Target, an SLH domain-containing protein from a Caldisericales bacterium: MTYLEAAKAKLNYPLTDNAFTLALTDRGLTASADYSNCSAFQLAYADTIMTLIHSPNVSEGGYSISMSERDNLLKLAQGIYEANGASSPMPKPTAKFVQRW

Starting binder, a nanobody numbered sequentially: EVQLVESGGGLVQPGGSLRLSCAASGRTSSIKSMAWFRQAPGQEREFVAGILLLYDFDLYADSVRGRFTNSRDNSKNTLYLQMNSLRAEDTAVYYCAASESDSFRGLREASGYDYWGQGTLVTVSS

Predicted starting complex, target first:
Amino acid sequence: MTYLEAAKAKLNYPLTDNAFTLALTDRGLTASADYSNCSAFQLAYADTIMTLIHSPNVSEGGYSISMSERDNLLKLAQGIYEANGASSPMPKPTAKFVQRW
Amino acid sequence: EVQLVESGGGLVQPGGSLRLSCAASGRTSSIKSMAWFRQAPGQEREFVAGILLLYDFDLYADSVRGRFTNSRDNSKNTLYLQMNSLRAEDTAVYYCAASESDSFRGLREASGYDYWGQGTLVTVSS
């Protein structure tokens, strides 16, 4: 199983292969290499989640994400970043985001 | 092999509370996700709540959001479901499930789980 195949299987949402490949490459991984659930992969996966939920083209591609599902995906990405010692790409959230604990 | 044992079911009045436990044993280090499902008579199994363990990420069915809460004791390999404000519609056999996968969309799907407990009955009636 390649990194690309694993990222697509874990998210199971229709991002392009280029979107996954870019996220993997930005974290120093080769998309066609053998998959390992390393920290770099987990962070790349979280990056694809952030791309998905901030993409203006999701609904135009014939695919839409409900507001509650978007919130779930954001929480997941934040959990992945935290588990790997990384900061959210946004400023620290309000007490509301912290209180999701 | 992983074994899951549910406990904590019983009879409770509407508005009451119960806490379910799911104790995992065996090769538990391979488990990446766990969930609660429920099945009322004549119904399909329904997703209730789930967790991706590595990320401490909880997901709830809309029908239980705000009333039910996952938690766990990592030292005991035990998942808990705190059920508050119980309603007659919550009456079901509750099943604990576990998977070696951490797929987000697979978290809601019964087919995404490799291991299942025997179930514990929850009855909500006056």
């Amino acid at each position: 199983m390649t990194y690309l195949e694993a990222a697509k299987a874990k998210l199971n949402y229709p991002l392009t292969d280029n979107a996954f490949t870019l996220a993997l490459t930005d974290r120093g991984l080769t998309a066609s290499a053998d998959y390992s659930n390393c920290s770099a992969f987990q962070l790349a996966y979280a990056d694809t989640i952030m791309t998905l939920i901030h993409s203006p083209n999701v609904s135009e591609g014939g695919y839409s994400i409900s507001m509650s599902e978007r919130d779930n995906l954001l929480k997941l990405a934040q959990g992945i970043y935290e588990a790997n010692g990384a900061s959210s790409p946004m400023p620290k959230p309000t007490a509301k985001f912290v209180q999701r604990w | 092999e992983v074994q899951l044992v549910e406990s904590g079911g019983g009879l409770v009045q509407p508005g009451g509370s119960l806490r379910l436990s799911c104790a995992a044993s065996g090769r538990t280090s391979s488990i990446k996700s766990m969930a609660w499902f429920r099945q009322a008579p004549g119904q399909e199994r329904e997703f209730v709540a789930g967790i991706l363990l590595l990320y401490d990420f909880d997901l709830y069915a809309d029908s239980v959001r705000g009333r039910f809460t996952n938690s766990r004791d990592n030292s005991k390999n035990t998942l808990y479901l705190q059920m508050n404000s119980l309603r007659a519609e919550d009456t079901a056999v509750y099943y604990c499930a576990a998977s070696e996968s951490d797929s987000f969309r697979g978290l809601r799907e019964a087919s995404g789980y490799d291991y299942w407990g025997q179930g514990t009955l929850v009855t909500v009636s006056s």

The target's site comprised helical residues, including K10, Q42, Y45, E69, N72, L73, K75, L76 and I80, and the loop residues N12, Y13, Y35, N37 and Y63. The binder engaged the target through CDR2 (around positions 52–59) and CDR3 (around 102–108). All structures, and the effects of each sequence change, were inferred computationally rather than measured.

Each mutant was compared with the template, the best design so far. Below, swapped residues are the binder's, and the residues they touched are the target's.

## Mutant 1

F57→M, S103→A and R105→D replaced a ring lying on N72, K75 and L76, a serine grazing A9 and K10, and an arginine hydrogen-bonded to N12's backbone. This variant was predicted to be far less able to bind. No reliable pose emerged; losing the ring or reversing the charge could each have been responsible.

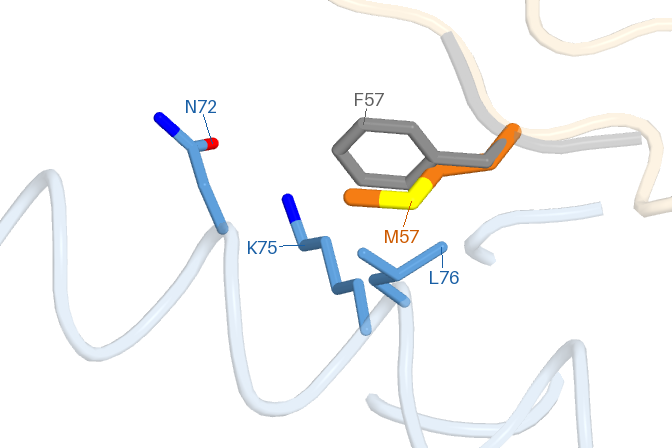
F57→M overlaid on the template's pose near N72, K75 and L76, with the old side chain gray, the new one orange and target residues blue. Dashes in these pictures mark polar contacts in a single prediction; the text follows the consensus of the predictions, so the two can differ.

## Mutant 2

K32→L altered a CDR1 residue without steady contacts, L54→E one brushing Q42 and A83, and Y55→F one resting on L76, G79 and I80. Predicted affinity improved greatly, and this became the template.

The binder shifted, giving up its R108 salt bridge to E69. Its E54 formed a salt bridge with K10, hydrogen-bonded to Y35 and lay against N37, while its L32 grazed K10. Without the hydroxyl, its F55 settled among K10, Q42, Y45, L76 and I80. Complementary charge and better burial plausibly both helped.

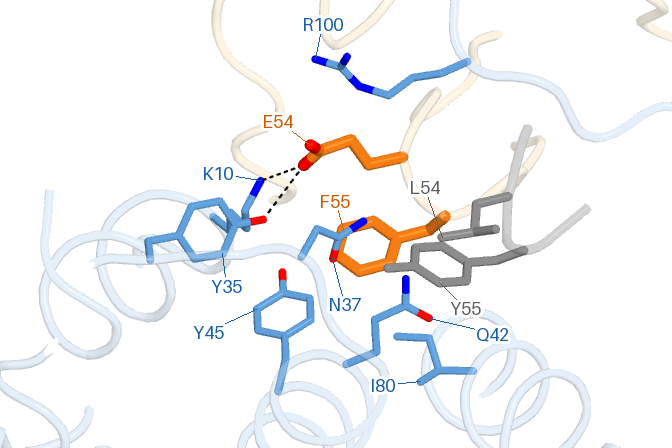
Y55→F and L54→E near K10, Y35, N37, Q42, Y45 and I80.

## Mutant 3

F55→W enlarged the ring nestled between Y45, L76 and I80. The modelled hold loosened sharply. No pose was dependable, suggesting that the pocket could not accommodate an indole.

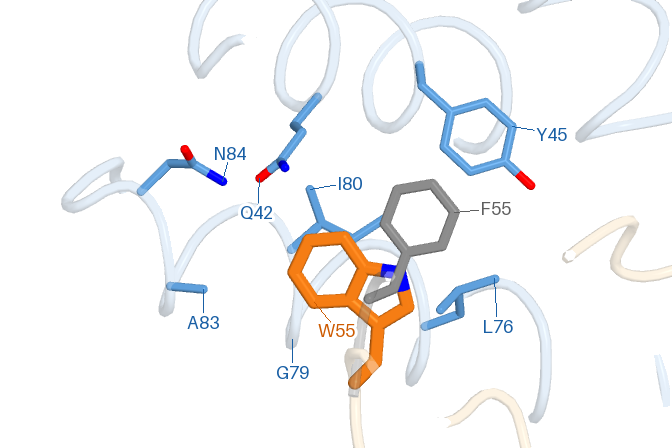
F55→W near Q42, Y45, L76 and I80.

## Mutant 4

D58→N in CDR2, with E109→L and G112→A in CDR3, changed residues lacking steady target contacts. The binder was predicted to be better able to bind, and all three swaps entered the template.

The new residues made no steady contacts either. The binder's E54 gained a backbone hydrogen bond with Q42, and its R105 stopped packing against N12. Any benefit was probably indirect, perhaps through loop shape or reduced negative charge.

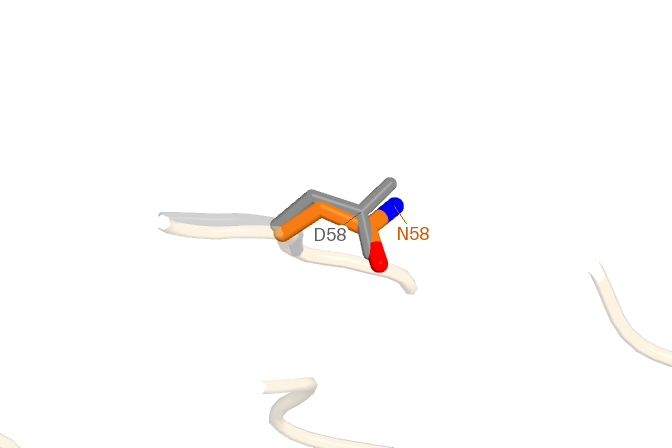
D58→N, with no target residue close enough to draw.

## Mutant 5

L32→I and R108→K altered slight contacts with K10 and N72, respectively; R105→L removed an arginine that touched Y13 and hydrogen-bonded to Y63 and N12's backbone. Predicted affinity weakened greatly. No credible pose remained. Leucine cannot supply arginine's side-chain hydrogen bonds, though the other swaps may have contributed.

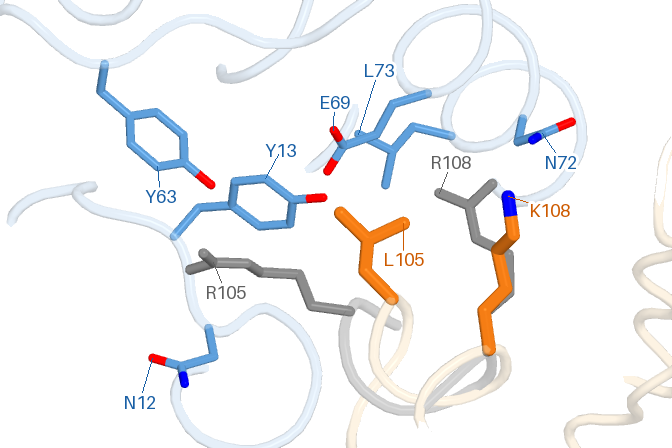
R105→L and R108→K overlaid on the template's pose near N12, Y13, Y63 and N72.

## Mutant 6

D102→E lengthened an acid salt-bridged to K10, S103→G trimmed a serine against that lysine, and R108→K altered a glancing contact with N72. The predicted hold became much looser. The pose was uncertain; both charges were conserved, so altered reach or a more flexible CDR3 may have mattered.

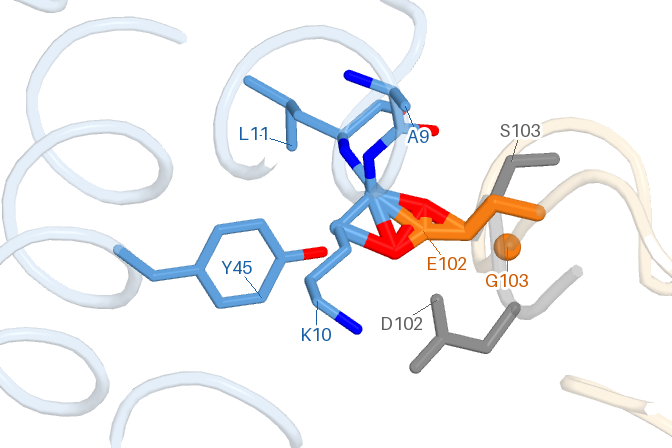
D102→E and S103→G near A9, K10, L11 and Y45.

## Mutant 7

E54→P, S103→L and R105→G replaced the partner of K10, Y35, N37 and Q42, the serine beside K10, and the arginine reaching N12, Y13 and Y63. This mutant was expected to be much less able to bind. It could not be placed reliably, plausibly because two polar anchors disappeared together.

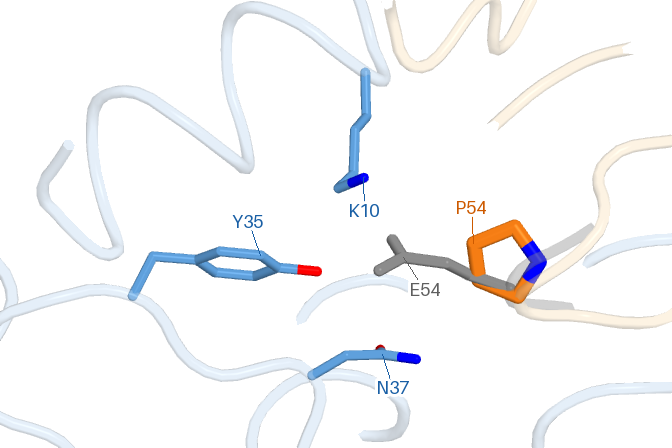
E54→P overlaid on the template's pose near K10, Y35 and N37.

## Mutant 8

E54→H removed an acid paired with K10, F57→L a ring on K75 and L76, and R105→L the hydrogen bonds to N12 and Y63. Computed affinity fell steeply.

In a shifted pose, the histidine met V98 and R100, the binder's L57 retained K75 and L76, and its L105 lay on Y13, I65 and L73. Its F55 lost K10, Q42 and Y45, so the new contacts apparently did not compensate for the displaced CDR2.

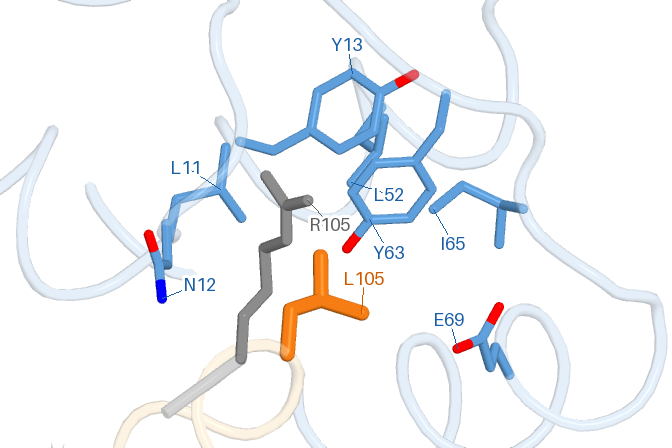
R105→L near N12, Y13, Y63 and I65.

## Mutant 9

L52→Q made a contact with L76 polar, F55→Y restored the hydroxyl on the pocket-bound ring, and D102→E extended an acid paired with K10. The modelled grip slackened considerably. No convincing pose emerged, perhaps because polar groups were costly to bury against the target's leucine and isoleucine.

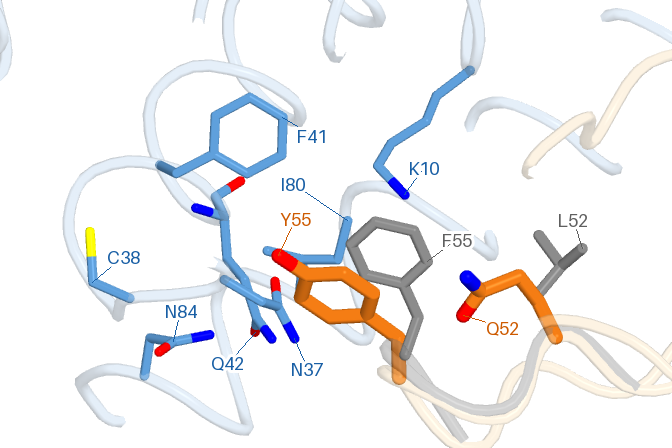
F55→Y and L52→Q overlaid on the template's pose near K10, Q42 and I80.

## Mutant 10

L32→K reverted the CDR1 leucine that only grazed K10. The variant was predicted to be far less able to bind.

The new lysine made no steady contact, yet the binder moved, and its E54 exchanged the Y35 hydrogen bond for bonds to N37 and Q42. Repulsion from the target's K10 might explain why so peripheral a position mattered.

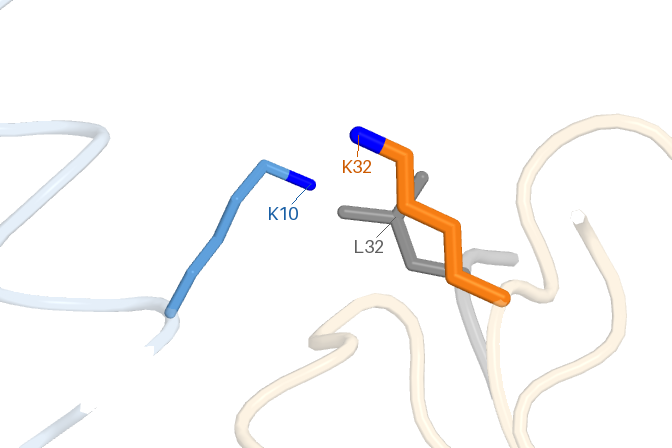
L32→K near K10.

## Mutant 11

F55→W enlarged the pocket ring, L59→H changed a contact with N72, and F104→N replaced a ring lying on Y13, N72, L73 and L76. Predicted affinity dropped markedly. No pose was trustworthy; tryptophan alone had already done this, so the other swaps could not be judged.

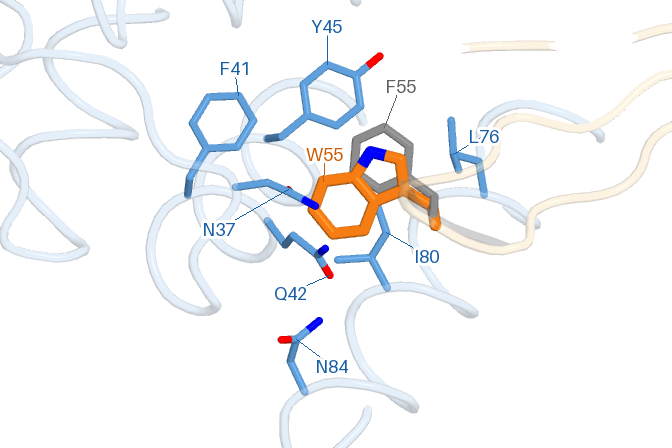
F55→W overlaid on the template's pose near Q42, Y45, L76 and I80.

## Mutant 12

F55→Y, F57→L and R105→L altered the pocket ring, the ring on K75 and L76, and the arginine bonded to N12 and Y63. The computed hold loosened greatly.

The binder shifted, its tyrosine touching only L76 and G79, and its E54 losing K10, Y35 and N37. Its L57 kept both partners, while its L105 met Y13, I65 and L73. The tyrosine's position resembled the starting one, hinting that the hydroxyl disfavored the pocket.

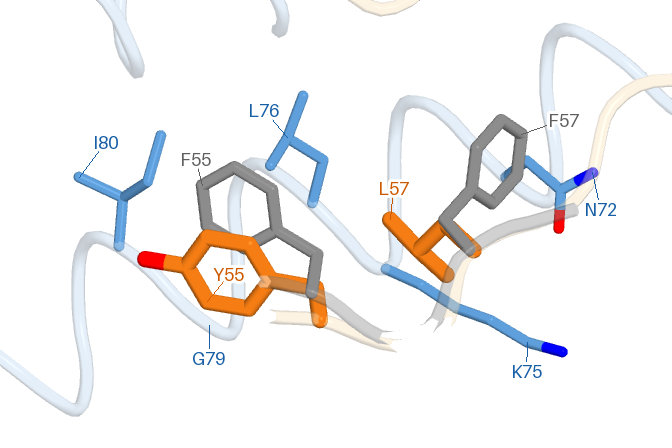
F55→Y and F57→L near K75, L76, G79 and I80, with the template overlaid on the new pose.

## Mutant 13

F57→Y added a hydroxyl beside K75 and L76, D102→A removed a salt bridge to K10, and F104→A stripped the ring from L73 and its neighbors. The binder was predicted to be much less able to bind. It found no reliable pose, probably reflecting lost charge pairing and hydrophobic bulk.

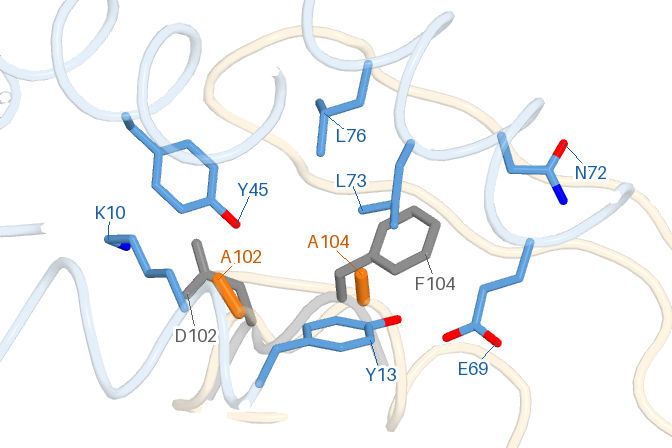
F104→A and D102→A overlaid on the template's pose near K10, Y13, L73 and L76.

## Mutant 14

F55→R put a charge in place of the ring among K10, Q42, Y45, L76 and I80. Modelled affinity weakened severely. No pose was secure, as might be expected for a cation in a largely nonpolar pocket bordered by lysine.

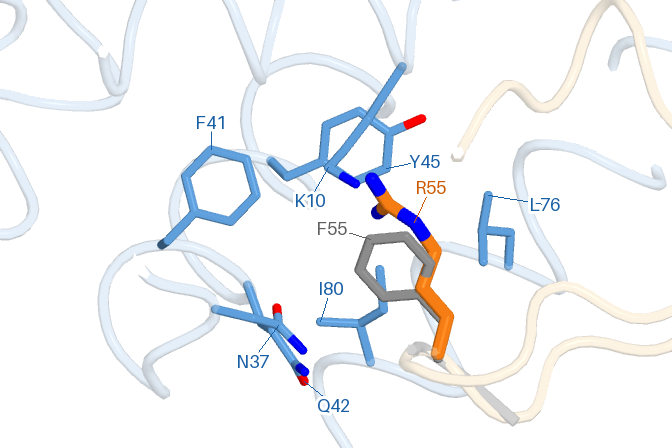
F55→R overlaid on the template's pose near K10, Y45, L76 and I80.

## Mutant 15

F55→Y changed the pocket ring, while L59→I and S103→T introduced β-branching against N72 and K10, respectively. The predicted hold was far weaker. The pose was again uncertain. Every return to tyrosine had fared poorly, although none was tested alone.

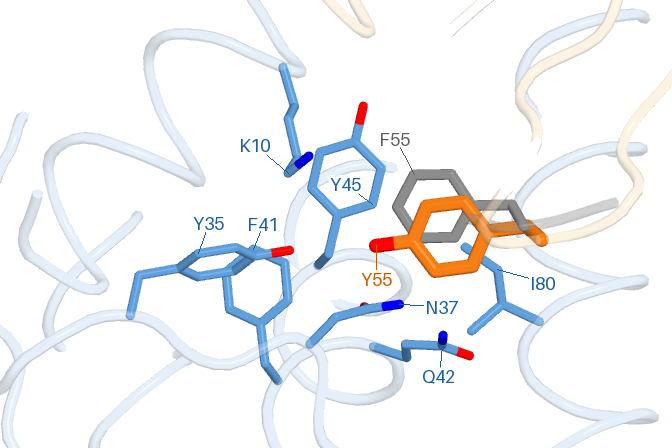
F55→Y overlaid on the template's pose near K10, Q42, Y45 and I80.

## Mutant 16

F104→M replaced the CDR3 ring that lay on Y13, N72, L73 and L76 and whose backbone hydrogen-bonded to K10's. This variant was predicted to be better able to bind, and the swap was kept.

Methionine retained N72, L73 and L76 but lost Y13 and the backbone bond, while the binder's R105 regained its packing against N12. A flexible nonpolar chain may have fitted the helix better, though the contacts alone did not explain the gain.

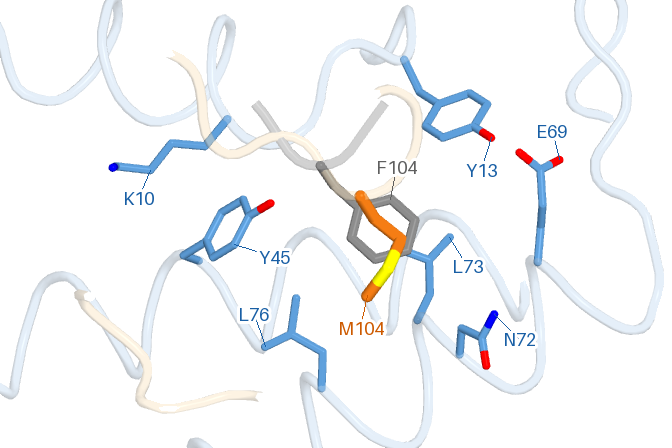
F104→M near Y13, N72, L73 and L76.

## What the predictions favored

Mutant 16 was best overall, with a confidently modelled interface and far stronger predicted binding than the start. It carried K32→L, L54→E, Y55→F, D58→N, F104→M, E109→L and G112→A.

Final sequence: EVQLVESGGGLVQPGGSLRLSCAASGRTSSILSMAWFRQAPGQEREFVAGILLEFDFNLYADSVRGRFTNSRDNSKNTLYLQMNSLRAEDTAVYYCAASESDSMRGLRLASAYDYWGQGTLVTVSS

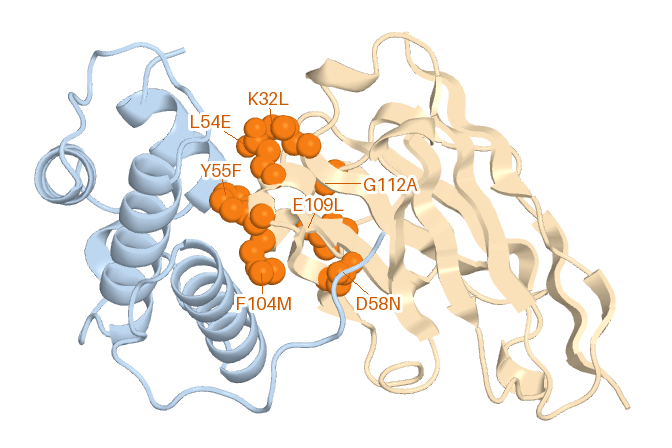
The final complex, with the target pale blue, the binder pale orange and changed side chains as orange spheres.

The predictions favored a hydrophobic core around the target's L76: phenylalanine at binder position 55 and methionine at 104, flanked by L52, F57 and L59. They also favored binder acids at 54 and 102 to pair with the target's K10, and arginine at 105 for its N12, Y13 and Y63, although these three positions changed only in combinations.

Single swaps argued most clearly against tryptophan or arginine at 55, and against lysine in place of leucine at 32. With less certainty, the predictions also disfavored tyrosine at 55, alanine at 104, and removal of the charges at 54, 102 or 105.